An arginine on a loop stands out at the edge of this binding site, a positive charge beside a stretch of largely hydrophobic helices. The target is DNA phosphorothioation-associated protein 4 from Bacillaceae, possibly just one domain of it, and the binder is an 80-residue, four-helix miniprotein.

Target: MYNRRIRRPKDQEELYLRLTNKKEFGIFDTYKDIFMLSLVIGFLESERISFNESAEPIPWQVFKERTDEPLINLIAVLDTGDLSFAMNGSEEQFHSKITIAEEYACAGIKKLQELIMQDEKNALQIVIDYIQEFESISDCEELNKNRLLKDLNL

Starting binder: MSERELARELFRQAREVRREYERARRSAGRRERLLYLALSIAPYRGAAALFARARGKNPEAARILREAFEEVEREDREER

Predicted structure:
């Protein structure tokens, strides 16, 4: 069992606090939820940002074993092309996939903030519409088949 | 575990993550629905990117991944 806590950029600490503050604009229950959504957005935008200074980390134990962990593994496989990241591999691989997730999340929360700031009153719907644009592209069976076949050069 | 078995396991895990988030989304409040919607689409978009990368490096790996993806998708349709 490997021990690592999920780092967050120091300069994003206030954003995490604001996004969970239910008395103001907070629309998330936990930091982990913000991290996971940001991770996906960063991946969809194909942007990773490295950082050195970190805020209070998120405990690994709050990540859901049946969903969050496999999704982090999947993102690491997609980023590296290395199928072994789908498994509980070496300690080095574990730290590598966490770093990949941290960097995607670092980039993705910036996009999330941009979307929310367009209209805070309707922020939730704006983010939903943004994500659904990706889902609409992904769920088009004919388009997805053509893209997949084109990628395989068949 | 062979590359073929790893690929099948990867896509089965992606399918299960998608199903879990879709199931949770239907019973969730609007905020949680957003989170689960976003988390459900990444596995599918990732398959296309993985195949593209493998094709550029190794055509046999790309074939293995394509066949594994198609098998898991067929299983998914048959279970619905």
């Amino acid at each position: 069992m490997y021990n690592r806590r999920i780092r967050r950029p120091k300069d994003q600490e206030e954003l995490y606090l604001r996004l969970t503050n239910k008395k103001e604009f907070g629309i998330f229950d936990t930091y982990k939820d913000i991290f996971m959504l940001s991770l996906v957005i960063g991946f969809l935008e194909s942007e990773r940002i490295s950082f050195n200074e970190s805020a209070e980390p998120i405990p690994w134990q709050v990540f859901k074993e049946r969903t969050d962990e496999p999704l982090i593994n999947l993102i690491a496989v997609l980023d590296t092309g290395d199928l072994s990241f789908a498994m509980n591999g070496s300690e080095e691989q574990f730290h590598s996939k966490i770093t990949i997730a941290e960097e995607y999340a670092c980039a993705g929360i910036k996009k999330l903030q941009e979307l929310i700031m367009q209209d805070e009153k309707n922020a939730l719907q704006i983010v939903i519409d943004y994500i659904q644009e990706f889902e609409s592209i992904s769920d088009c069976e004919e388009l997805n088949k053509n893209r997949l076949l084109k990628d395989l050069n068949l | 575990m062979s590359e073929r078995e790893l690929a099948r396991e990867l896509f089965r895990q992606a399918r299960e993550v998608r199903r879990e988030y879709e199931r949770a989304r239907r019973s969730a409040g609007r905020r949680e629905r957003l989170l689960y919607l976003a988390l459900s689409i990444a596995p599918y978009r990732g398959a296309a990117a993985l195949f593209a990368r493998a094709r550029g490096k190794n055509p046999e790996a790309a074939r293995i991944l394509r066949e594994a993806f198609e098998e898991v998708e067929r299983e998914d349709r048959e279970e619905r």

Nothing here is measured in a lab: the structures are computed, and every outcome is a prediction.

That arginine, target R66, forms a salt bridge with binder E20. Binder helix 1 lies along target T67, P70, L74 and V77, while helix 2 covers target M36, V40 and L124 through E135. Every swap is in the binder, and each variant is compared with the working design, the best so far.

## Variant 1: R66E

R66E leaves predicted binding essentially unchanged. Binder position 66, on helix 4, makes no lasting contact as either arginine or glutamate, so the charge reversal has little to act on. The starting binder remains the working design.

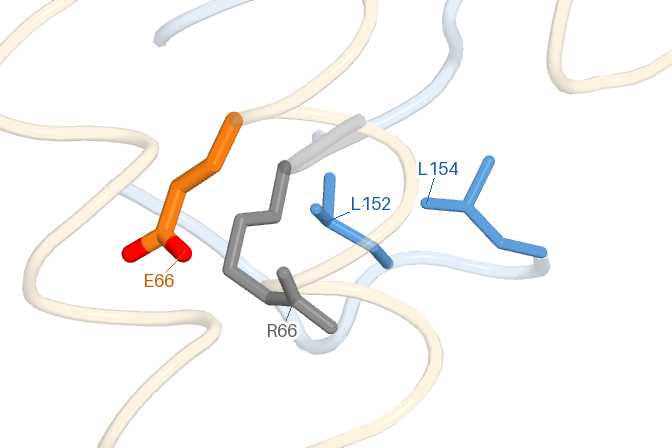
R66E near target L152 and L154, with the old side chain gray, the new one orange and target residues blue. Dashes in these pictures mark polar contacts in a single prediction; the text follows the consensus of the predictions, so the two can differ.

## Variant 2: E3I+V17T+F69V

This combination is predicted to bind far worse, and no reliable pose emerges. Originally, E3 grazes target L83, F69 has no stable target contact, and V17 rests on target T67 and P70. Threonine puts a hydroxyl where valine offers a methyl, a plausible cost, but the three swaps cannot be separated.

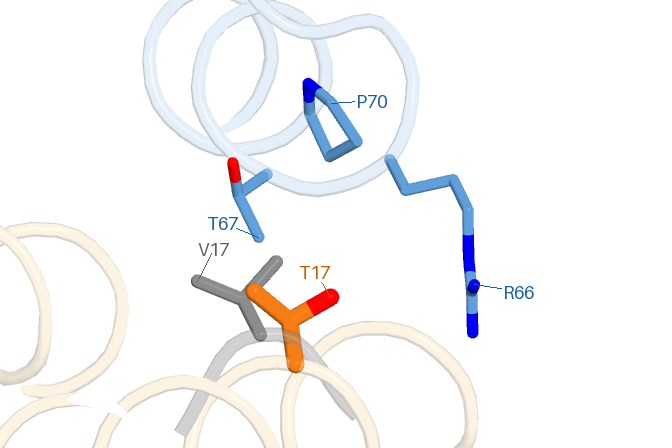
V17T, laid onto the earlier pose, with target R66, T67 and P70.

## Variant 3: Y21N+L35K+L37K

These swaps are expected to hurt. N21 loses the tyrosine's hydrogen bond to target D68 and only brushes T67. The pose shifts, and K35 forms a salt bridge with target D29 as binder R31 loses its own. K37 meets target I128 instead of I131, Q132 and E135. Lysine may suit that partly hydrophobic patch less than leucine does.

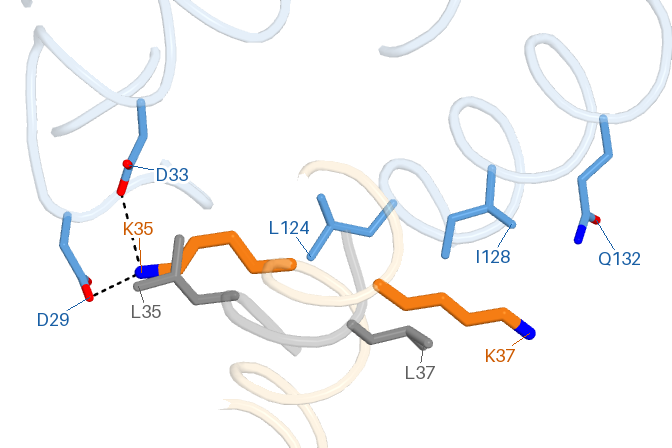
L35K and L37K with target D29, D33, I128 and Q132, the old binder laid onto the new pose.

## Variant 4: L35A+L37A+R55E

The trio comes out behind in the prediction. On helix 2, the short alanines give up the leucines' contacts with target D33, I131, Q132 and E135. On helix 3, position 55 loses target N153, and the pose moves. Lost packing is a likely cause, though no single swap can be blamed.

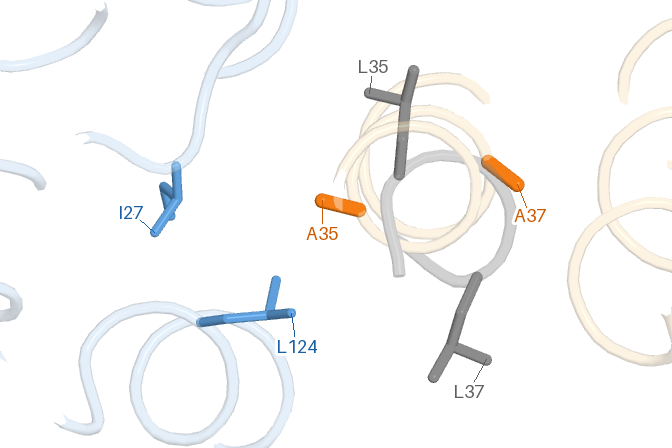
L37A and L35A with target I27 and L124, the old binder laid onto the new pose.

## Variant 5: Y21W+I41L+F69W

The calculation rates this variant about level with the working design. L41 keeps target F134 and E135 and adds I131, while W69 skims target K145. W21 loses both target T67 and the hydrogen bond to D68. Gains and losses may cancel, and the swaps are not kept.

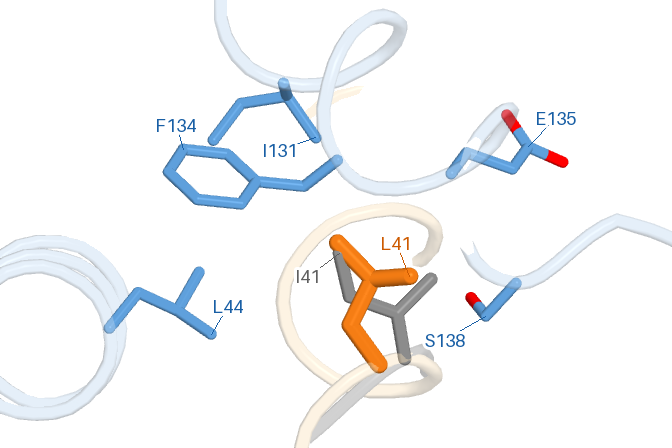
I41L with target I131, F134 and E135.

## Variant 6: L50V

L50V is expected to be a weaker binder. Leucine on helix 3 lies against target L78, whereas the valine variant has no dependable pose. Valine is shorter and its branching suits helices less well, but the contacts cannot establish the cause.

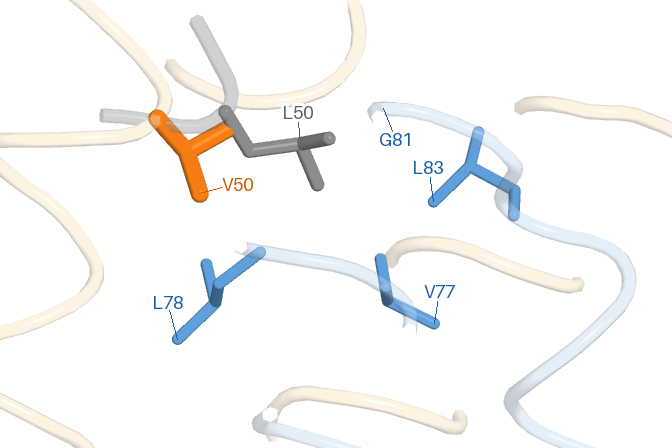
L50V with target V77, L78, G81 and L83.

## Variant 7: A47L

A47L makes no real difference to the prediction. The helix 3 alanine has no persistent contact, and leucine only just reaches target L78. The extra bulk apparently buries too little to matter, and alanine stays.

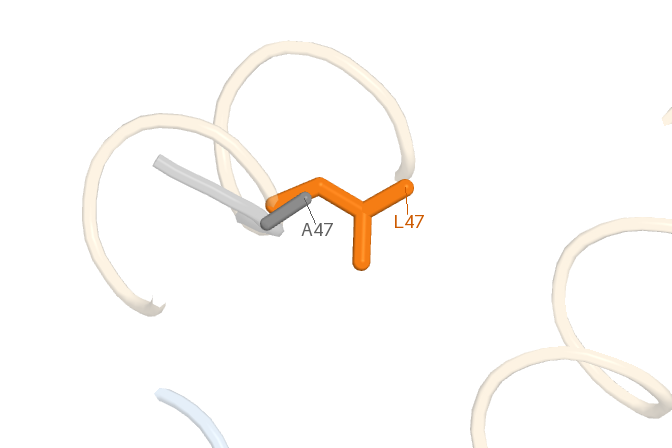
A47L, with no target residue close enough to draw.

## Variant 8: S2T+A52P+R66Q

This variant is predicted to bind better and becomes the working design. Positions 2 and 66 stay off the interface, while P52 on helix 3 lightly touches target N144 and R147. Elsewhere, binder L10 gains target N73, F11 gains L74, and R30 packs against Q125. Proline may reshape helix 3, but the swapped residues' own contacts do not explain the gain.

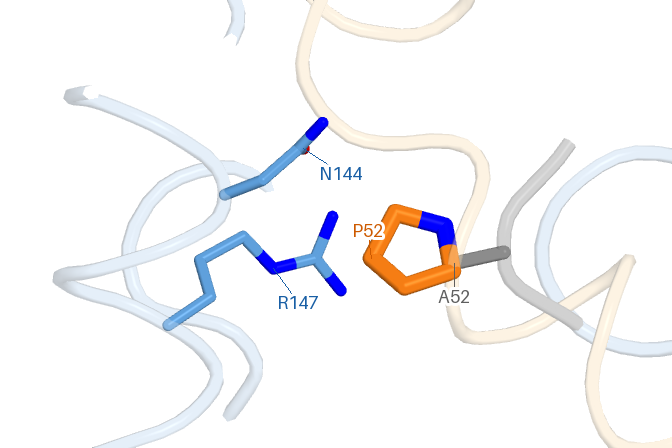
A52P with target N144 and R147, the old binder laid onto the new pose.

## Variant 9: L65T

L65T is disfavored by the calculation. Leucine on helix 4 covers target V77 and L83, whereas the smaller, more polar threonine meets L78 in a shifted pose. Helix 1 slips too, with binder L10 leaving target V77 and V17 leaving P70. This single swap suggests that L65 helps hold the binder in register.

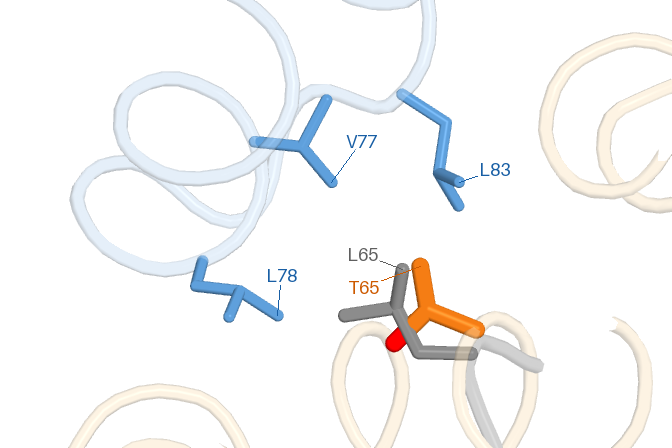
L65T with target V77, L78 and L83, the old binder laid onto the new pose.

## Variant 10: A38G+A47P+L50S

The set comes out ahead in the prediction, and all three swaps are carried forward. A38 on helix 2 rests on target I131, while glycine grazes L37, V40 and I131. P47 gives up a faint contact with target L78. Position 50, by now against target L44 and R147, moves to F43 as serine.

Smaller side chains may let the helices settle differently, though the contacts offer no clear explanation. Unlike valine earlier, serine arrives with other swaps and in a changed background, so position 50 follows no simple size rule.

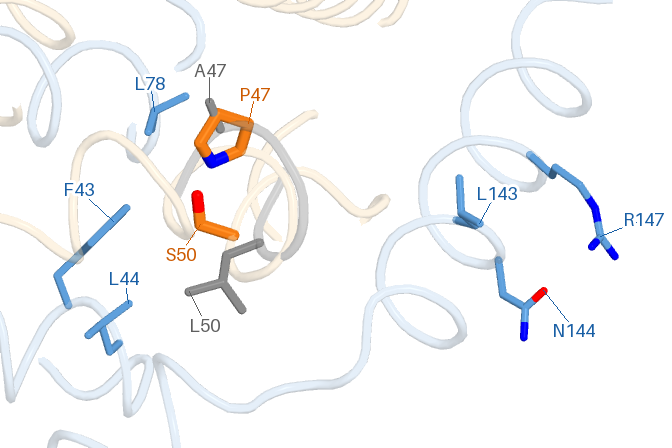
L50S and A47P with target F43, L44, L78 and R147.

## Variant 11: V17F+P59H+A61N

Together, these are expected to hurt badly. V17 fits against target T67, P70 and L71, but phenylalanine keeps only T67 as the pose shifts, perhaps because its ring is too bulky. On helix 4, N61 replaces alanine's packing on target G81 with a hydrogen bond to its backbone. Position 59 stays out of contact.

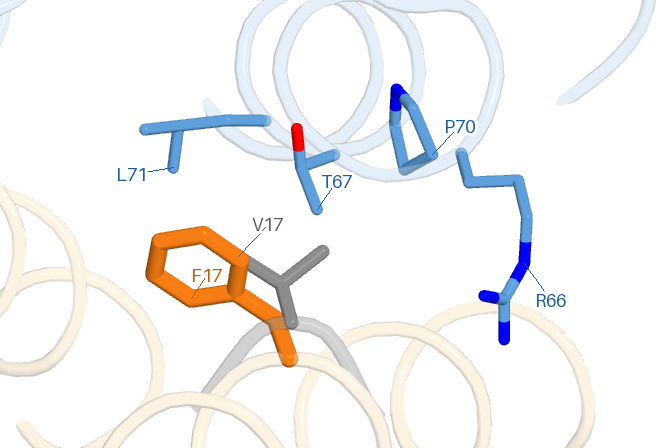
V17F with target R66, T67, P70 and L71.

## Variant 12: R30L+L65K+E70P

The prediction puts this variant far behind, without a trustworthy pose. Beforehand, R30 lies on target L124, L65 covers V77 and L83, and E70 has no lasting contact. Lysine brings charge to a hydrophobic patch, and proline may disrupt helix 4. Either could contribute, as could the loss of arginine.

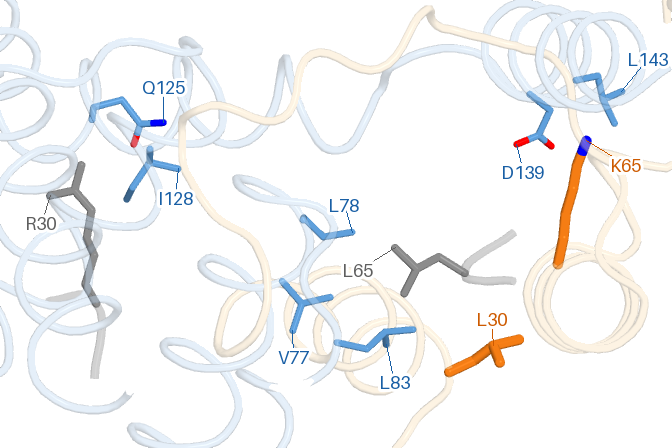
L65K and R30L, laid onto the earlier pose, with target V77, L83, Q125 and I128.

## Variant 13: A54L

A54L is favored by the calculation and joins the working design. Alanine on helix 3 falls short of the target, but leucine reaches G81, where the lack of a side chain presumably leaves room. Binder A7 gains target L83, F11 gains L78, and Y21 hydrogen-bonds to the D68 backbone, although L10 and V17 shed some contacts. Here one swap earns the credit.

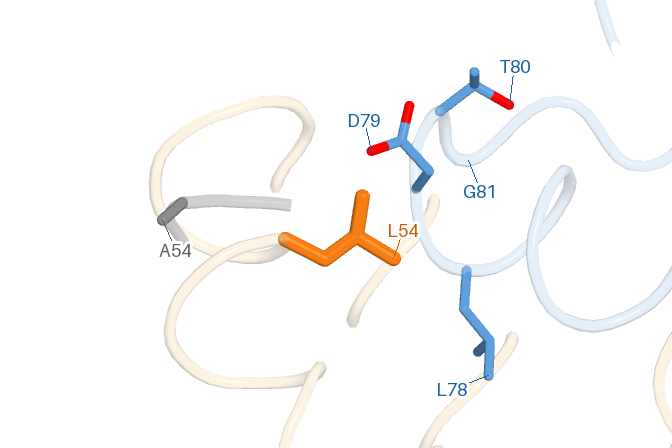
A54L with target L78, D79, T80 and G81.

## Variant 14: L10F+P43F+G46A

Predicted binding holds about steady. F10 keeps target L74 and V77 and adds L83 and A86. Loop residue F43 adds target L74 to L71, and A46 firms up a light contact with the target's own F43. However, binder E3, L6 and A7 all lose target L83, so packing seems merely redistributed. The working design stands.

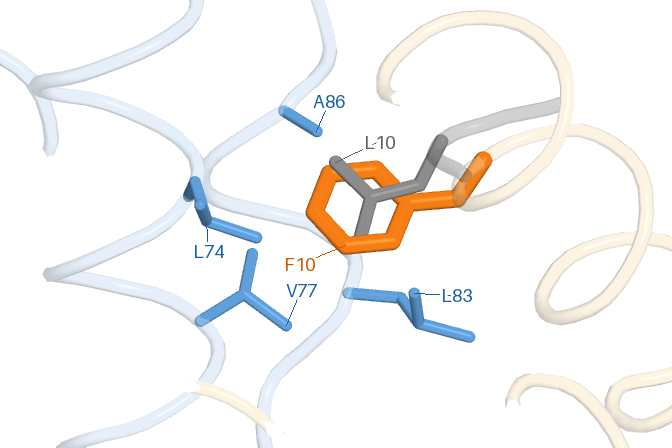
L10F with target L74, V77, L83 and A86.

## Variant 15: R45E

R45E is expected to neither help nor hurt appreciably. Arginine on helix 3 rests on target E135 without a salt bridge. Glutamate keeps that contact, adds F134 and S136, and hydrogen-bonds to the S136 backbone. Binder R30 and P43 lose contacts, perhaps offsetting this, and arginine is retained.

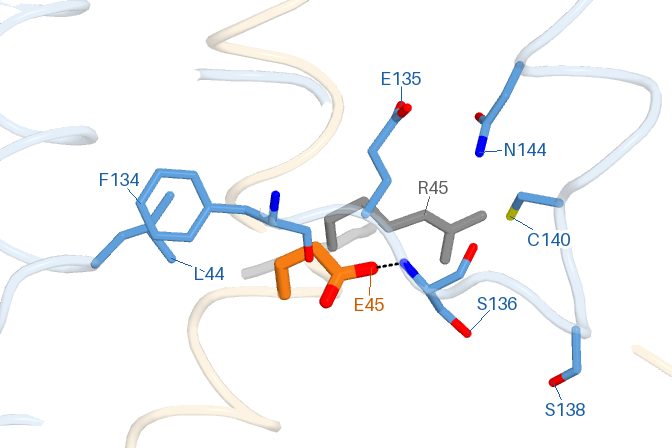
R45E with target F134, E135 and S136.

## Variant 16: R25K+L39W+L65Q

This combination is expected to be a much weaker binder. Position 25 remains off the interface. L39 on helix 2 sits on target M36, but the large tryptophan meets T67 and L71 instead, and the pose shifts. Polar Q65 keeps target L83 but loses V77, while binder F11 loses L74 and L78. Crowding at 39 and poorer packing at 65 may both contribute.

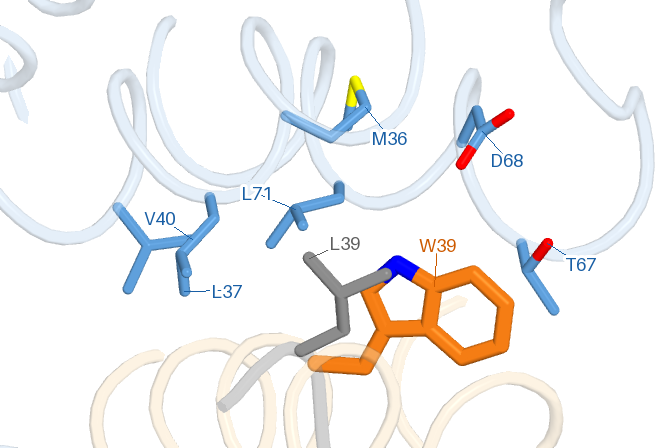
L39W with target M36, T67 and L71.

## What the target wants

The best design is variant 13, carrying S2T+A38G+A47P+L50S+A52P+A54L+R66Q, and it is predicted to bind far better than the start.

Final binder: MTERELARELFRQAREVRREYERARRSAGRRERLLYLGLSIAPYRGPAASFPRLRGKNPEAARILQEAFEEVEREDREER

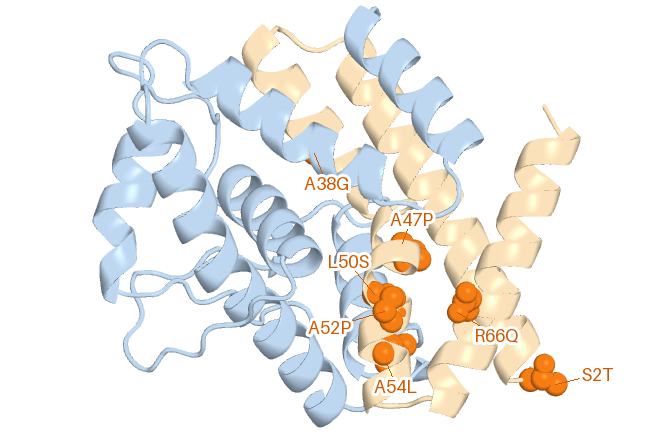
The final complex, with the target pale blue, the binder pale orange and side chains that differ from the start as orange spheres.

The predictions favor broad hydrophobic coverage. Binder L10, F11 and L65 cover target L74, V77, L78 and L83, while V17 fits against T67 and P70. On helix 2, L34, L37, L39 and I41 meet target L124, V127, I128, I131 and M36. Polar contacts border this surface: binder E20 with target R66, Y21 with D68, and K57 with D79.

Single swaps give the firmest guidance, favoring leucine at 54 to reach target G81 and leucine over threonine at 65. Grouped swaps suggest keeping a compact valine at 17 and leucines at 35, 37 and 39. Glycine at 38, serine at 50 and prolines at 47 and 52 are favored only within their combinations.

The calculations argue against polar or charged residues at 65, valine at 50 in the starting context and, less certainly, large rings at 17 or 39. Extra contacts at one position offer little predicted benefit when the rest of the binder loses its own.